# Nanobody variants against the Volvox sexual inducer

The target is the sexual inducer glycoprotein of the green alga Volvox carteri. The site considered here combines strands, loops and a short helical stretch.

Target sequence: SLLAVCLVFMAVGLCTGQIVDVKFPSCRCERELTPFAIKSAATQLTSRNPGVVNLYCFEIGIVNSGSGACYTEPASQNLSKVSVYAQAAQRDRLSAFGVLLAGAPVSNMTYLTPRWDSLNMTTISNLNFSKTQANGTRICLELFKPTTINEFCEREGASGSFCWVALFNDNNCVPPNSTVVISKRLCCPRFQSFLSP

Starting nanobody: QVQLQESGGGLVQAGGSLRLSCAASGYISSIFSMGWYRQAPGKEREFVAAIYRSGSTYYADSVKGRFTISRDNAKNTVYLQMNSLKPEDTAVYYCAAIERRRSGPDVYWGQGTQVTVSS

This is the structural model for those sequences.
């Protein structure tokens, strides 16, 4: 069955039919885990302008134990940048990124103007969060109504109400075909974060 | 700082057409979108259509194909051409202008114009 095949391949790091290899993020970086992750449950909150925008938040969690080059990389002990995989046609629907520290009410949200590293990749950079600062922090999308993450986020045809979110140890997007030598290991693990029905 | 004046509402028979106008004045250089919302008696205000500084447009599903939003930059005016009107389109239509600020979007509202579609 599909479940049995997934269990076998998960033991060897492969699960057919449940893992979609998407073209995101489109930067030169390794997708191995760092200490930073995005929780699988996304949240819709009531925005400060509820008649105008929908507010969707992705919560950062900390991977407390791990190995591998991206996990131990000194640059990966701070979070530099977050990107969301978005449909190019929906770019004008994004009003702002919001940063909501752990435990803070929406009234205390910090709003940042969206940047676009590519047609499909909207980004907030220069975070410089330690693990303590990042843990429980939510990165939020303010989308003009009636747009939800269903219309906004790119999923390359996959069903469901989720976004791909990537976490970076570097503020720059080095082009994928670049040969520039960079002394640190560039790391950009990506995660699906789902809004419950 | 931004003032919005709607016009063009009225009474129309089902299947008919109306064109709403919204003229903006004041400090309009920071406005990145303008649009229309509507509110029927006993219902929440709902989005109808928007046009962005980029020129892109977006419509609620209930009005796609029947309504067209457009902009005259020289007059700082947006229009909503409403065709094939239905009784359920009856509402007060509000113009909105959205200014992007570091503290989140500010929304400026017009006073509203009544549209009534009789069957």

The site takes in target residues R48 to V53, D92 to A96, Y111 to T113, E142 and F144 to T147. Numbering runs sequentially along each chain and follows no antibody scheme.

All structures and binding effects here are computed, and none is an experimental finding. Each variant is compared with the parent sequence, meaning the best design so far. The first parent is the starting nanobody, which has no reliable pose on the target.

## S103->A

What does S103->A in CDR3 do to target engagement? Probably nothing, by prediction. Neither version settles into a dependable pose, so there are no contacts to compare, and the parent sequence stays.

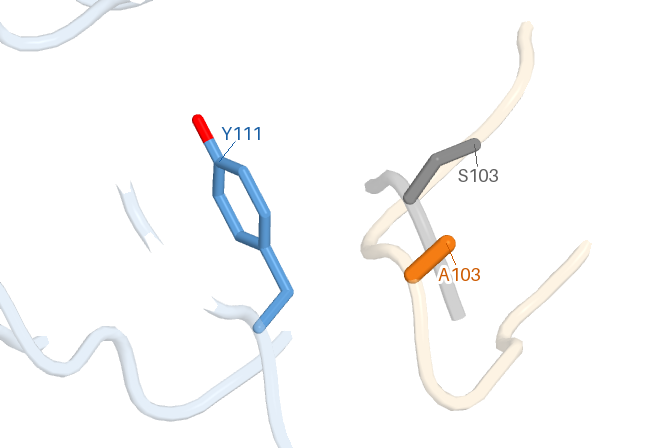
S103->A near target Y111, with the old side chain gray, the new one orange and target residues blue. Dashes in these pictures mark polar contacts in a single prediction; only those that persist from model to model count as bonds in the text.

## R100->Q

How does R100->Q in CDR3 affect complex formation? The prediction is that it is probably disfavoured. The replacement removes a positive charge, but with both poses uncertain, no particular contact can be blamed. R100 stays.

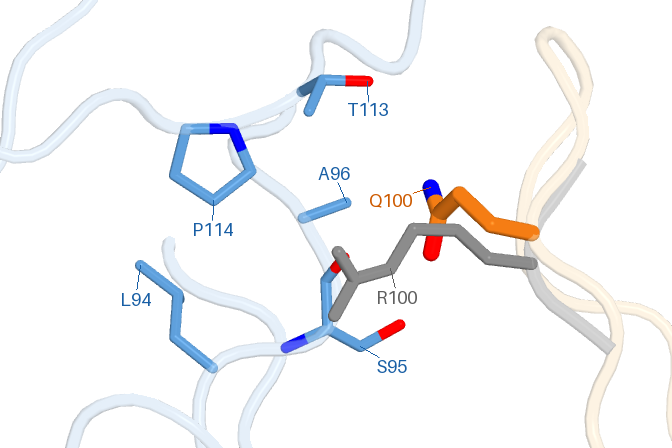
R100->Q with target L94, S95, A96, T113 and P114.

## G104->W

How does the G104->W variant bind compared with the parent sequence? It is predicted to bind more weakly. A bulky ring in place of flexible glycine may restrict CDR3, though no trustworthy pose confirms this. G104 stays.

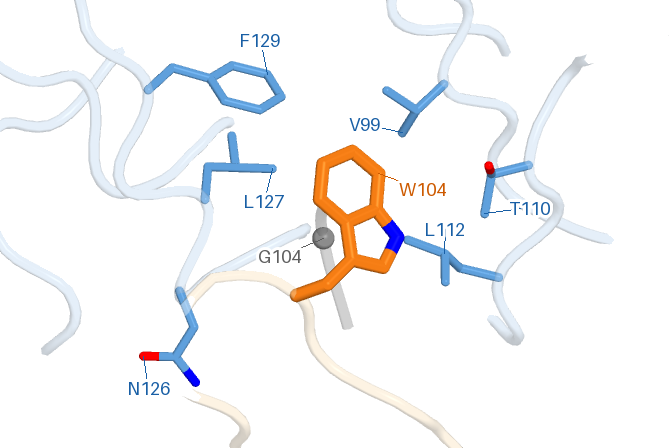
G104->W, with the old binder laid onto the new pose, near target V99, T110, L112 and F129.

## S103->F

Will S103->F let the binder engage the target more strongly? No, weaker engagement is expected. An aromatic ring may be too large for this CDR3 position, but neither pose is reliable. The replacement is dropped.

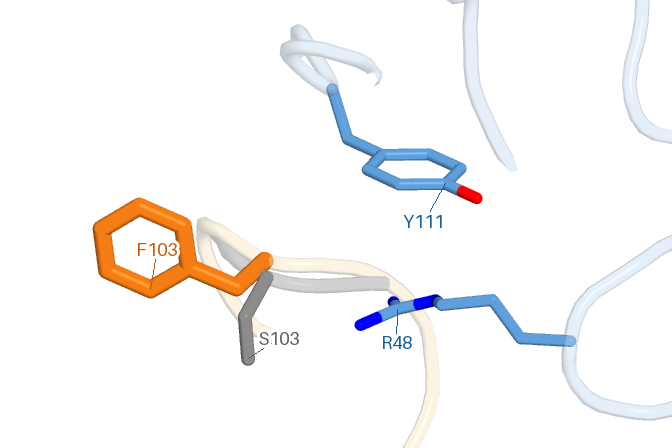
S103->F with target R48 and Y111.

## T57->I

Is binding better after T57->I in CDR2, or not? Better, by prediction. The binder now takes a defined pose, yet I57 makes no consistent target contact, so the contacts do not explain the gain. I57 is carried forward.

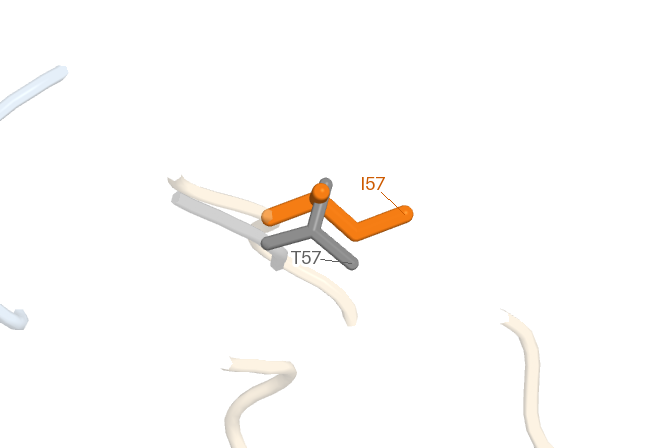
T57->I, with no target residue close enough to be drawn.

## R100->L

Does R100->L do anything to binding at all? Yes, it weakens predicted binding. In the parent sequence, R100 hydrogen-bonds to the backbone of target L94. A leucine side chain cannot do this, and the variant has no dependable pose, which suggests that arginine helps anchor CDR3. R100 stays.

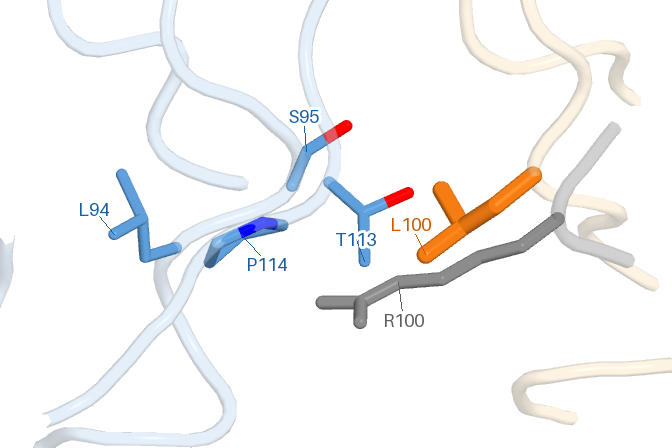
R100->L with target L94, S95, T113 and P114.

## Y52->R

What is the consequence of Y52->R in CDR2 for engagement? Probably stronger engagement, as modelled. Tyrosine rests against target D92 and F144 and hydrogen-bonds to target R93. Arginine keeps that packing but bonds to the backbone of target D92 instead, and its positive charge may suit this acidic neighbour. R52 is carried forward.

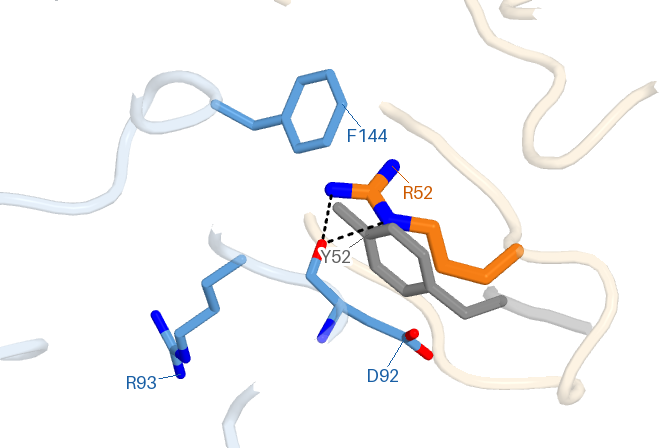
Y52->R with target D92, R93 and F144.

## R52->Y and P105->F

How do R52->Y and P105->F together affect complex formation? It is predicted to be favoured, and both are kept.

The restored Y52 gives up arginine's contacts with target F144 and the D92 backbone, packing against target D92 and R93 and hydrogen-bonding to the latter. In CDR3, proline's backbone bond to target R48 gives way to a phenyl ring lying against target N49, V52, V53 and F144. Binder Y58 also gains a hydrogen bond to target D92, and binder S103 meets target Y111.

This step cannot be divided between the replacements. However, the variant differs from the earlier, lower-ranked T57->I design only at position 105, which suggests that covering this largely hydrophobic patch helps.

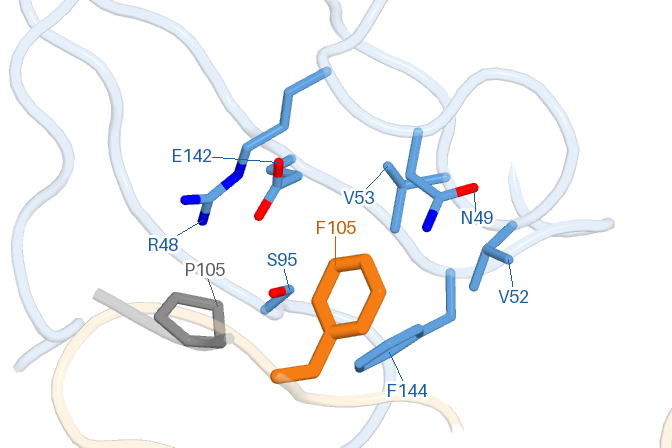
P105->F with target R48, N49, V52, V53 and F144.

## S103->A in the new parent sequence

How does the S103->A variant bind compared with the present parent sequence? It is predicted to bind far more tightly. Alanine keeps serine's backbone bond to target R48 and its packing against target Y111 and L112, and adds a backbone bond to target T113. Binder R100 also comes to rest on target F144.

Losing the hydroxyl may let the loop seat more closely. The same replacement is neutral in the starting nanobody, so its value seems to depend on an established pose. A103 is carried forward.

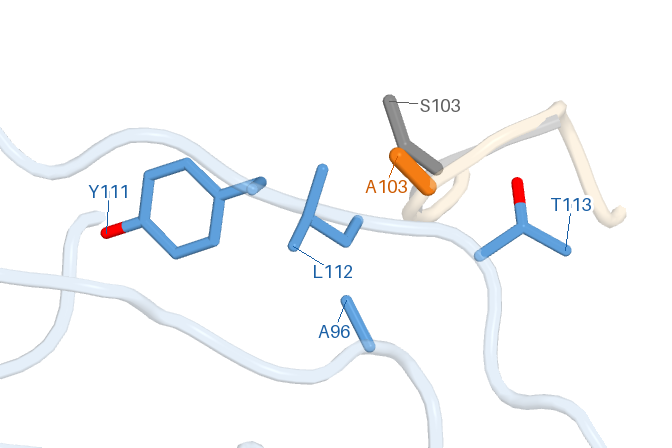
S103->A with target A96, Y111, L112 and T113.

## A103->G

Will A103->G let the binder engage more strongly? No, it is expected to engage about as strongly. Glycine loses the packing against target Y111 and L112 but keeps the backbone bonds to target R48 and T113, which may matter more than the methyl group. Elsewhere, binder F32 leaves target D92, binder Y58 leaves target P146, and binder R100 shifts a bond from the backbone of target S95 to that of D92. A103 stays.

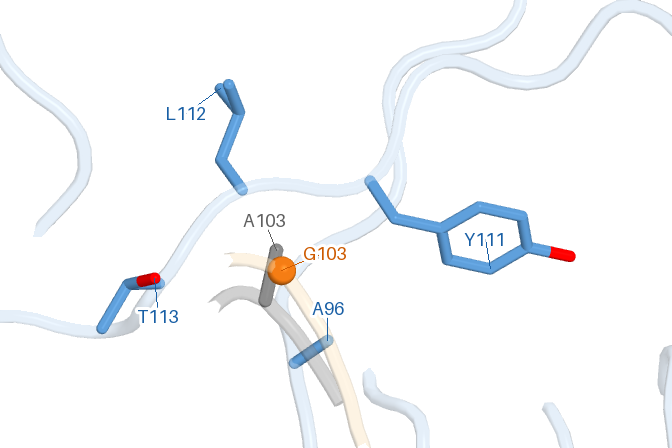
A103->G with target A96, Y111, L112 and T113.

## F32->E

Is binding better after F32->E in CDR1, or not? It is not, and is computed to be worse. Phenylalanine lies against target D92 and F144, whereas glutamate only grazes D92. The likely costs are lost aromatic packing and a negative charge beside an acid. Binder Y58 and R100 find new contacts, but packing against target V52, R93 and P146 is lost elsewhere. F32 stays.

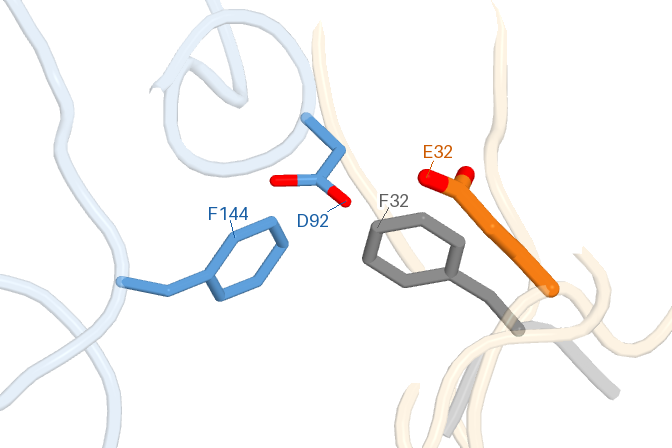
F32->E with target D92 and F144.

## V107->I

Does V107->I in CDR3 do anything to binding? Yes, it slightly strengthens predicted binding. Both side chains sit against target V52, and isoleucine's extra carbon may fill that hydrophobic contact a little better. I107 is carried forward.

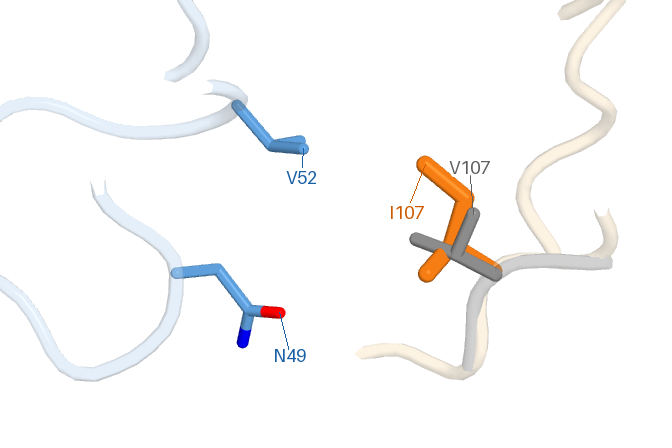
V107->I with target N49 and V52.

## G104->H

What does G104->H do to target engagement? Far weaker engagement is predicted. Glycine lightly brushes target R48, S95, A96 and E142, while histidine brushes only R48. Binder Y37, F47 and Y58 lose their packing against target V52, K145 and P146, respectively, and new CDR2 hydrogen bonds to target A89 and D92 do not compensate. Together with the tryptophan result, this suggests little room for a side chain. G104 stays.

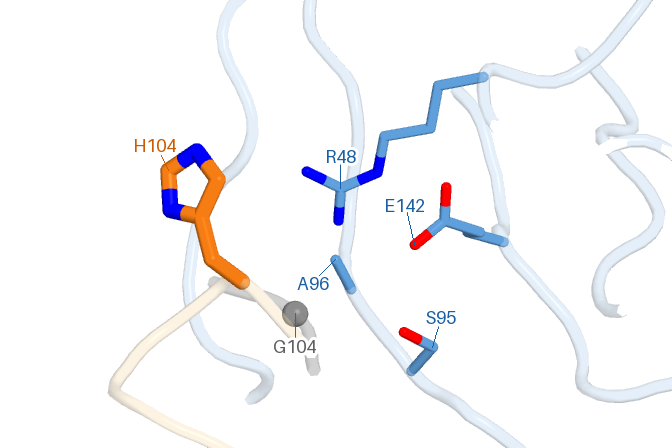
G104->H with target R48, S95, A96 and E142.

## Y58->W

How does Y58->W in CDR2 affect complex formation? It is predicted to be disfavoured. Tyrosine contacts target R93 and P146, while tryptophan keeps R93 but trades P146 for Q90. Binder Y37 loses target V52, and binder R100 exchanges its contacts with target S95 for a bond to the D92 backbone. The larger ring may nudge the binder out of position, and Y58 stays.

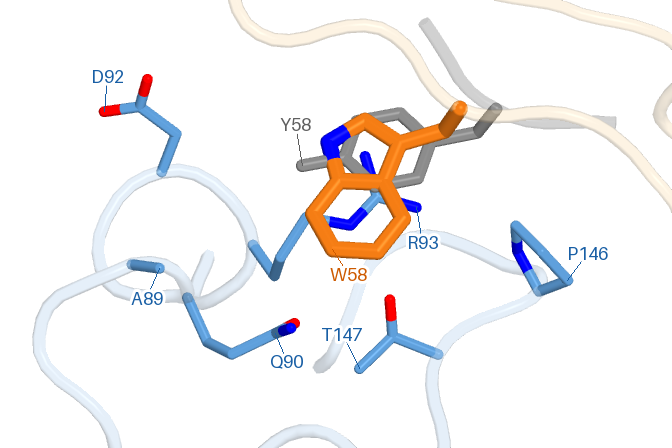
Y58->W with target Q90, D92, R93 and P146.

## Y52->E

How does the Y52->E variant bind compared with the parent sequence? It is predicted to bind more tightly, and E52 is kept. Tyrosine's packing and hydrogen bond give way to a salt bridge with target R93, despite the like charge of nearby target D92. Binder G104 gains a backbone-to-backbone bond with target S95, binder R100 moves from target S95 to the D92 backbone, and binder Y37 reaches target G51.

Arginine and glutamate each improve on tyrosine, in different parents, perhaps because the adjacent target D92 and R93 offer a partner for either charge.

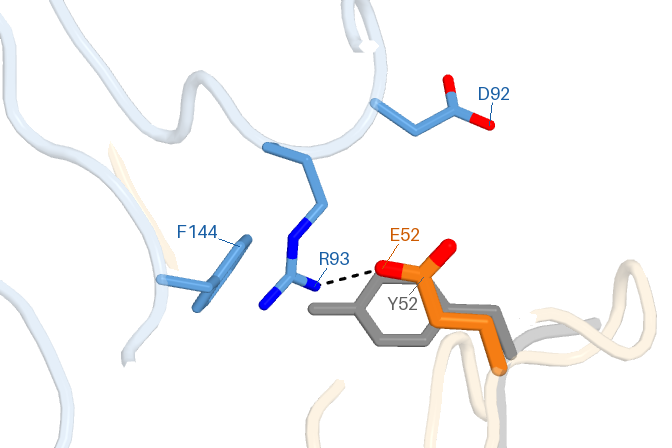
Y52->E with target D92, R93 and F144.

## What this target wants

The best design carries Y52->E, T57->I, S103->A, P105->F and V107->I. It is predicted to bind far better than the starting nanobody, with a confidently modelled interface.

Final sequence: QVQLQESGGGLVQAGGSLRLSCAASGYISSIFSMGWYRQAPGKEREFVAAIERSGSIYYADSVKGRFTISRDNAKNTVYLQMNSLKPEDTAVYYCAAIERRRAGFDIYWGQGTQVTVSS

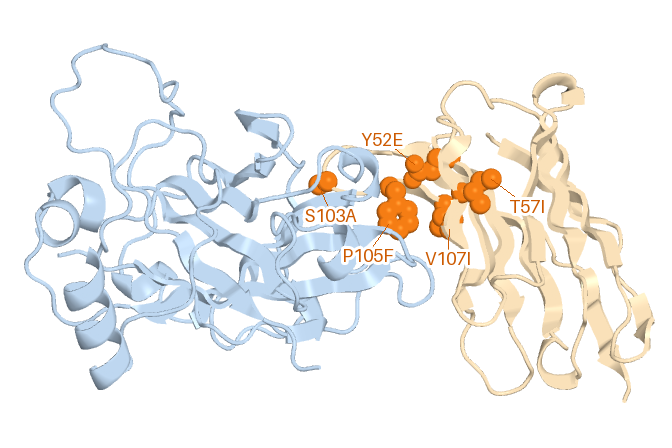
The final complex, with the target pale blue, the binder pale orange and the side chains that differ from the start as orange spheres.

The predictions favour hydrophobic cover for target V52 and F144. Binder F105 spans both, with F32 and I98 against target F144, and I107 and framework Y37 and W109 against target V52. Binder F47 and Y58 add aromatic packing on target P146.

They also favour small residues at binder positions 103 and 104, whose backbones bond to target R48, T113 and S95. Binder position 100 suits arginine, which reaches the backbone of target D92 and L94, and binder position 52 suits a charged side chain, here glutamate paired with target R93. Binder I57 is favoured without an evident contact.

The predictions argue against bulk at binder positions 103 and 104, an acid at 32, tryptophan at 58, and leucine or probably glutamine at 100.